# Shaping a minibinder for Defense protein 3

Consider one lysine on Defense protein 3 from *Lonomia obliqua*. It sits on a strand, where our 67-residue minibinder meets it with both backbone hydrogen bonds and a salt bridge.

Here is the target: DAHGAVTLNTDGTSGAVVKVPIAGSDKNIVSAIGSVDLTDRLKVGAATAGLAIDNVNGHGASITDTHIPGFGDKLTAAGKINLIHNDNHDLTANAFATRNMPSIPLVPDFNTVGGGIDYMFKDKIGASASVAHTDLINRNDYSLGGKLNLFKTPDTSVDFNAGWKKFDTPVINSNWEPNFGFSLSKYF

And here is our starting binder: DLAADFMRMMTLMKILEQAIKNGDKELERIARKELLELIKKFEDKLAPDEYAYGSYGPNGLEYYYRR

This is the structural model for those sequences.
Amino acid sequence: DAHGAVTLNTDGTSGAVVKVPIAGSDKNIVSAIGSVDLTDRLKVGAATAGLAIDNVNGHGASITDTHIPGFGDKLTAAGKINLIHNDNHDLTANAFATRNMPSIPLVPDFNTVGGGIDYMFKDKIGASASVAHTDLINRNDYSLGGKLNLFKTPDTSVDFNAGWKKFDTPVINSNWEPNFGFSLSKYF
Amino acid sequence: DLAADFMRMMTLMKILEQAIKNGDKELERIARKELLELIKKFEDKLAPDEYAYGSYGPNGLEYYYRR
């Protein structure tokens, strides 16, 4: 069954994603993924397409291309493993590698690698932490996240999301910057 | 324009690194000032994709997998 979500953020940005099964067995499902992120002016900030495989035990892998108008493309391979999954706890680790391919003259391709941990308590309260390193300017990115499920039926959920992000380079370090939003998710 | 700004950012990064190595405090100050505005201009384009690391923040995808 297809799964989709829309997100609205307090900074005025928004996004939508859809994931559609295209093949599968009783153990593994292959899906097509598409998403778009909109700026606060309702223009496309990023568009993504790709493939994912998901195992019944909560493991997965994906390959996606993200196009960013005015910049270029990012090709990402990612994986996740489910470390704990019981009635109360869901703990997942993930890792990824991205080839950034700017369409800007004389700007070279560059790479980003990273990973993180995602935790969910009873599908109600979630937390996450992640790190990434980008080699062109020796940039490190750090992320913390929180989720609270506000409403759920068998095929629909509404969630509150909170995120905090910062980056560091050899020349400048940002502050932790918050971002908040709501997501509506549905199986079709 | 955008290409020139990006190349200027990369050049300033190299200049700053050399200024710090050489102890040239005035060049260091100038380079940091100019670089701050450029890094902010490209901040979102240099950030890793939300999908890539499965964050629960906006546009994260881990919640969308079959439970």

That lysine is the target's Lys74. The binder brings two helices and a long trailing loop, and each round compares a mutated binder with the working design, the best so far. All structures and binding effects here are computed rather than measured.

## Round 1: glycine in place of Tyr51

We begin in the loop, where Tyr51 rests against the target's Ile33, Ser62 and Thr64 and hydrogen-bonds to that serine. Removing its side chain leaves predicted binding about the same. Glycine only grazes target Thr64 and Thr76, but binder Glu43 gains a salt bridge to target Arg139, which may compensate. We keep tyrosine.

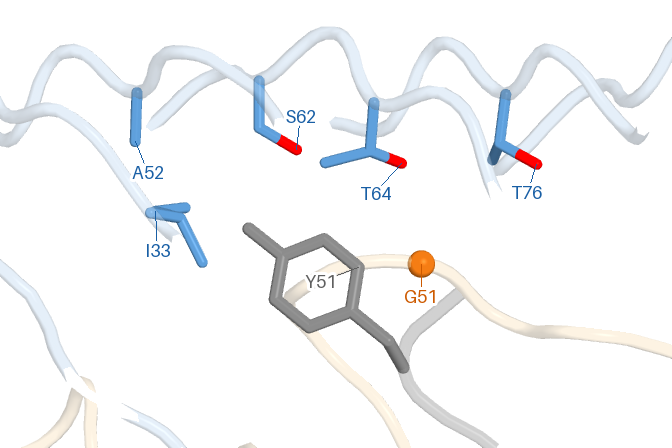
Glycine (orange) in place of Tyr51 (gray), with target Ile33, Ser62, Thr64 and Thr76 in blue. These views use one predicted model apiece and draw its polar contacts as dashes; the text goes by what most predictions agree on, which may be fewer bonds.

## Round 2: arginine in place of Tyr63, proline in place of Tyr65

Farther along the loop, Tyr63 has no steady partner, while Tyr65 leans on target Lys19. The pair makes little difference in silico, and we leave it behind. Arginine brushes target Val17 and Lys19, while proline keeps Lys19 and adds target Tyr187. Perhaps neither original ring contributes much.

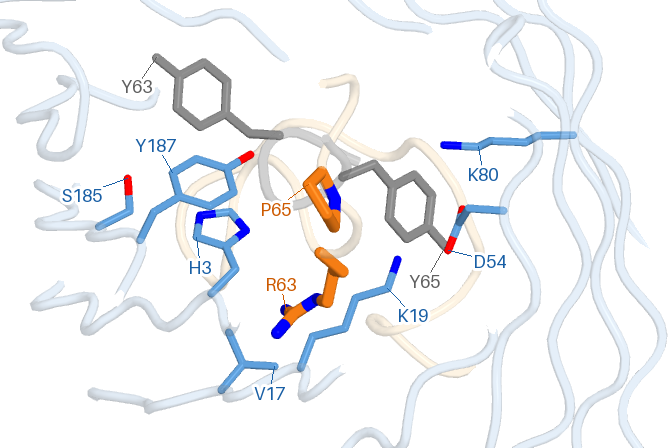
Arginine and proline in place of Tyr63 and Tyr65, with target Val17, Lys19 and Tyr187.

## Round 3: lysine in place of Met7, alanine in place of Leu36, arginine in place of Ala52

Met7 in the first helix, Leu36 in the second and Ala52 in the loop touch target Leu106, Ile172 and Phe96, respectively. This combination slightly underperforms in silico and is dropped. Lost hydrophobic contact could be responsible, but the variant's placement is too uncertain to tell.

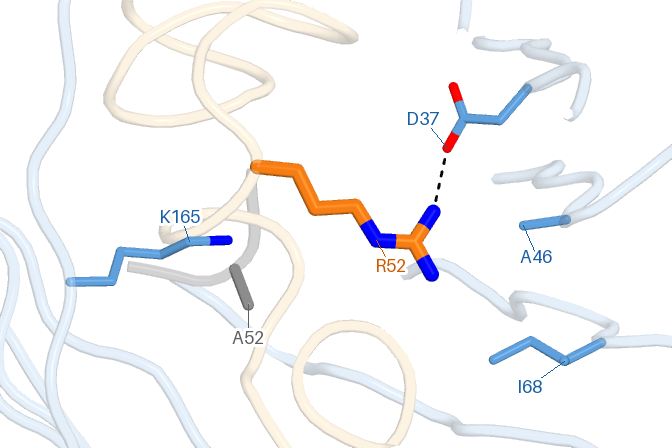
Arginine in place of Ala52, the old binder overlaid on the new pose, with target Asp37, Ile68 and Lys165.

## Round 4: isoleucine in place of Pro58, tyrosine in place of Asn59, proline in place of Tyr65

In the loop, Pro58 lies against target Asn9, Asn59 hydrogen-bonds to target Asp37, and Tyr65 meets target Lys19. Predicted binding hardly moves, so the working design stands. Without a reliable pose, contacts cannot explain the result.

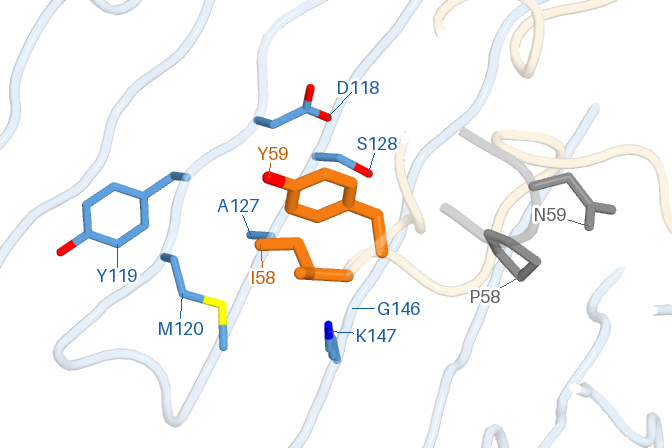
Isoleucine and tyrosine in place of Pro58 and Asn59, the old binder overlaid on the new pose, with target Asp118, Tyr119 and Met120.

## Round 5: tryptophan in place of Lys45, serine in place of Tyr64

Lys45, near the end of the second helix, touches target Phe71 and makes a backbone hydrogen bond to target Lys74. The loop's Tyr64 contacts target His3, Ala5 and Ser185. Together, these mutations are predicted to improve binding greatly, and we carry both forward.

The binder shifts, and tryptophan settles among target Ile68, Phe71, Pro102, Ile104 and Phe110, keeping the backbone bond. Serine merely skims His3. That nonpolar cluster plausibly suits tryptophan better than charged lysine, though we cannot credit either mutation alone.

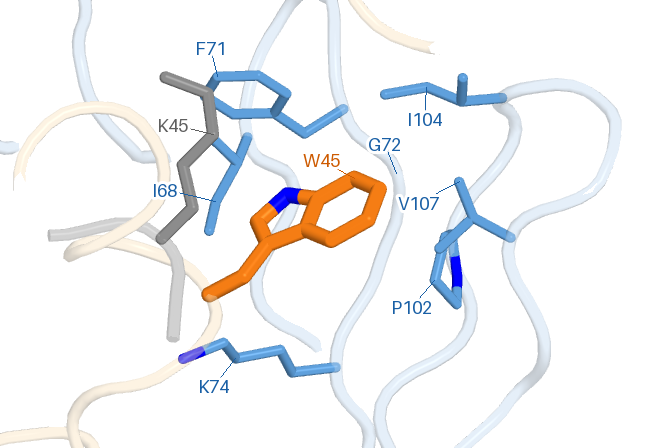
Tryptophan in place of Lys45, with target Ile68, Phe71, Lys74, Pro102 and Ile104.

## Round 6: proline in place of Asp44, asparagine in place of Glu62, tyrosine in place of Ser64

In the second helix, Asp44 bonds through its backbone to target Lys74. In the loop, Glu62 lacks a lasting contact and Ser64 just reaches target His3. The trio is expected to help slightly and joins the working design.

Proline preserves the bond and adds contact with target Ile68 and Phe71. Asparagine remains unengaged, and the restored tyrosine only brushes target Val17. Proline's nonpolar ring may suit its neighbours, but its effect is not isolated.

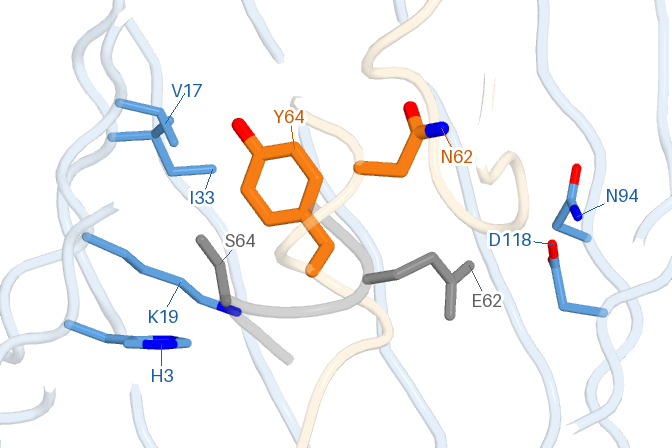
Asparagine and tyrosine in place of Glu62 and Ser64, with target His3, Val17 and Lys19.

## Round 7: arginine in place of Ser55

The loop's Ser55 now makes a backbone hydrogen bond to target Asp118. Arginine performs about equally in silico, so serine stays. The new residue bonds to target Asn9 instead, possibly an even trade.

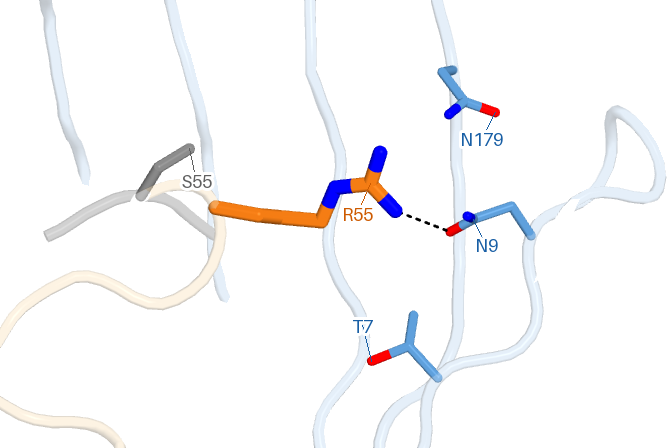
Arginine in place of Ser55, the old binder overlaid on the new pose, with target Thr7, Asn9 and Asn179.

## Round 8: phenylalanine in place of Pro44, tyrosine in place of Trp45, threonine in place of Tyr53

Pro44 and Trp45 both touch target Phe71, while the loop's Tyr53 lies across the target strands around Ala61 and Gly79. This set is predicted to impair binding, and we discard it.

The pose shifts, with phenylalanine at target Thr39 and Gly45, tyrosine still in the cluster, and threonine on target Phe96. Losing proline's fit or Tyr53's broad coverage could matter, but we cannot separate the causes.

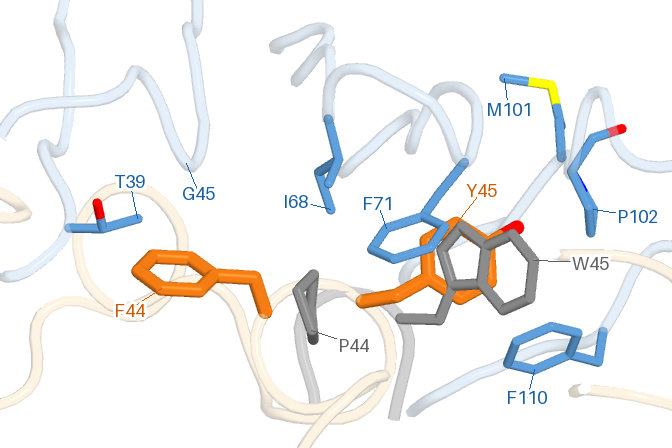
Phenylalanine and tyrosine in place of Pro44 and Trp45, with target Thr39, Phe71 and Phe110.

## Round 9: isoleucine in place of Trp45, arginine in place of Pro48

Trp45 occupies the nonpolar cluster, and the loop's Pro48 rests on target Ala132 and Asp141. The variant underperforms in silico, so neither mutation stays.

Isoleucine touches target Ile68 and Phe71 but misses Pro102 and Phe110. Arginine forms a salt bridge with target Asp37 as the binder moves. Either thinner coverage of the cluster or a displaced loop might outweigh that bridge.

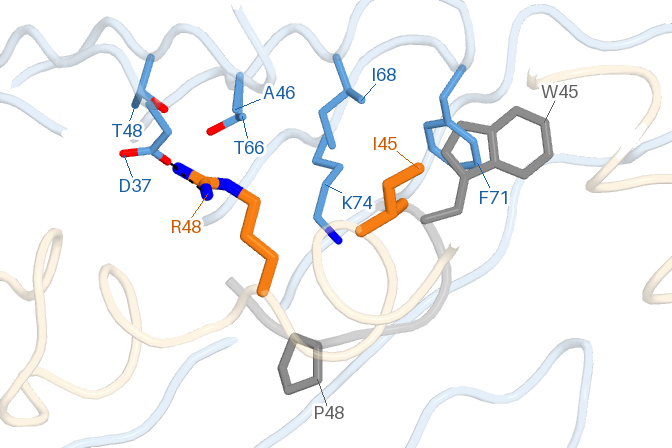
Isoleucine and arginine in place of Trp45 and Pro48, with target Asp37, Ile68 and Phe71.

## Round 10: leucine in place of Tyr53

Tyr53 covers target Gly60 through Ser62 and Ala78 through Lys80. Leucine is expected neither to help nor to hurt appreciably, and we retain tyrosine. It finds target Asn94, Phe96 and Gly115, with a backbone bond to Asn94, suggesting that the loop has alternative resting places.

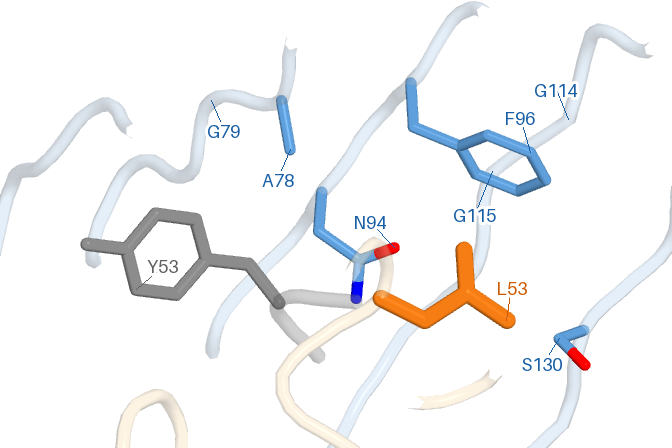
Leucine in place of Tyr53, with target Asn94, Phe96 and Gly115.

## Round 11: tyrosine in place of Arg32, aspartate in place of Ile39, serine in place of Tyr65

Along the second helix, Arg32 touches target Ile172 and Ile39 touches target Phe167. Tyr65 currently has no stable partner. These mutations are expected to hurt, and we set them aside.

Each adds a polar interaction with the target: tyrosine to Asn173's backbone, aspartate to Arg139, and serine to Tyr187. However, binder Glu43 loses its own bridge to Arg139, and placing a charge against Phe167 may be costly.

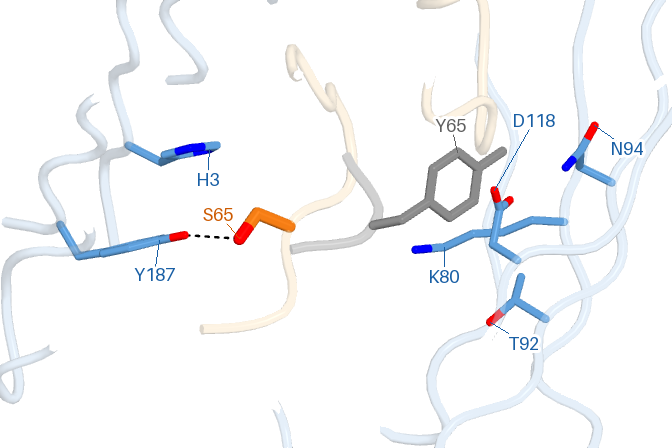
Serine in place of Tyr65, with target His3, Asp118 and Tyr187.

## Round 12: tryptophan in place of Phe6

On the first helix, Phe6 nestles among target Val107, Pro108 and Leu136. Tryptophan is predicted to impair binding, so phenylalanine remains. The larger ring loses Pro108 and the binder shifts, suggesting a poorer fit between these target loops.

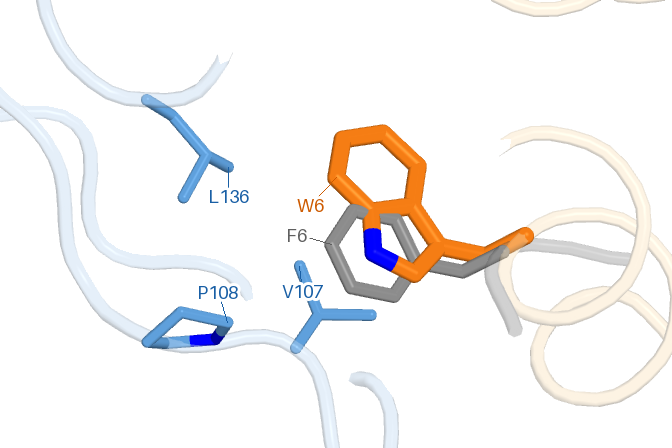
Tryptophan in place of Phe6, with target Val107, Pro108 and Leu136.

## Round 13: phenylalanine in place of Met13, methionine in place of Tyr64

Met13, on the first helix, contacts target Ile137 and Val171, while Tyr64 grazes target Val17. In silico we get roughly a tie, and adopt neither mutation. Phenylalanine adds target Thr169, and methionine engages target Val17, Lys19 and Ile33. Losses elsewhere, including binder Phe42's contact with target Phe71, may offset these gains.

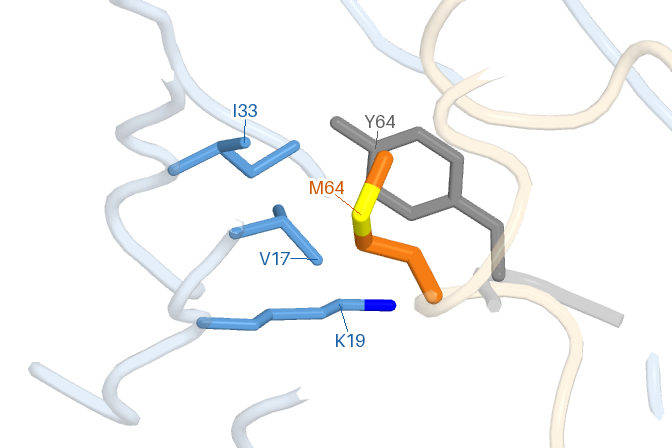
Methionine in place of Tyr64, with target Val17, Lys19 and Ile33.

## Round 14: leucine in place of Trp45

Trp45 touches target Phe71, Pro102, Ile104, Val107 and Phe110, and hydrogen-bonds to Phe71's backbone. Leucine outperforms it in silico, and we keep the mutation.

Leucine retains Phe71, Pro102, Phe110 and the backbone bond to target Lys74, while binder Phe42 now reaches Ile104. The smaller side chain may let its neighbours settle more comfortably. Isoleucine branches differently and comes paired with another mutation in round 9, so that result need not conflict.

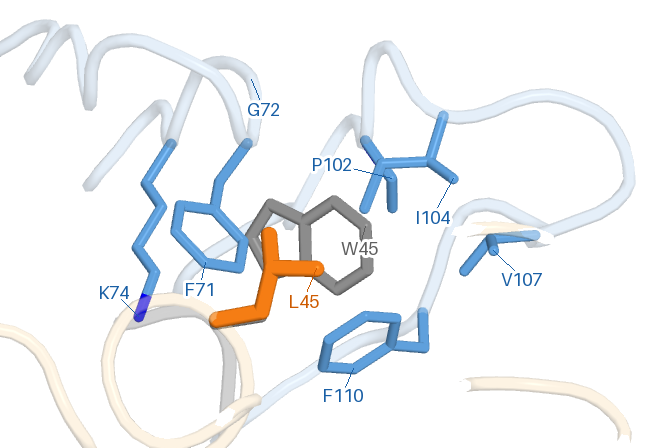
Leucine in place of Trp45, with target Phe71, Lys74, Pro102 and Phe110.

## What this target wants

Our best design overall is: DLAADFMRMMTLMKILEQAIKNGDKELERIARKELLELIKKFEPLLAPDEYAYGSYGPNGLNYYYRR

It differs from the start at Pro44, Leu45 and Asn62 and is predicted to bind far better, with moderate confidence in the modelled interface.

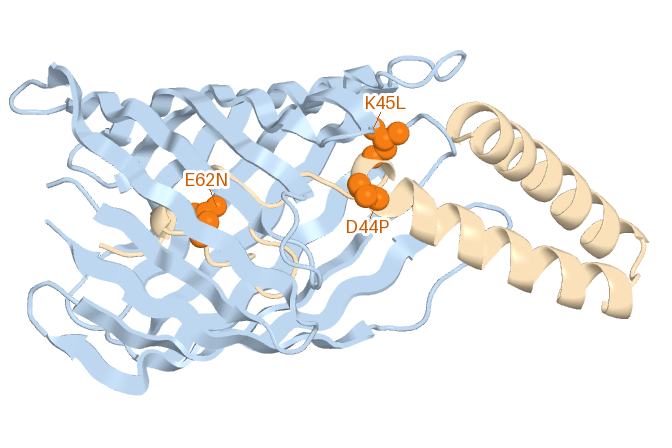
The final complex, target in pale blue and binder in pale orange, with side chains differing from the start as orange spheres.

The predictions favor nonpolar side chains where the second helix meets target Phe71: leucine at binder position 45 and, less certainly, proline at 44, with backbone bonds to target Lys74 preserved. They prefer phenylalanine to tryptophan at binder position 6. The best design also keeps Met13 against target Ile137 and Val171, Ile39 against target Phe167, and Glu43 and Glu50 paired with target Arg139 and Lys165. Much of the loop from binder position 51 onward appears tolerant of change.

The predictions caution against extra bulk at binder positions 6 and 45 and, from combined mutations only, against charges at 39 and 48. Here they seem to favor a side chain that fits over one that simply touches more.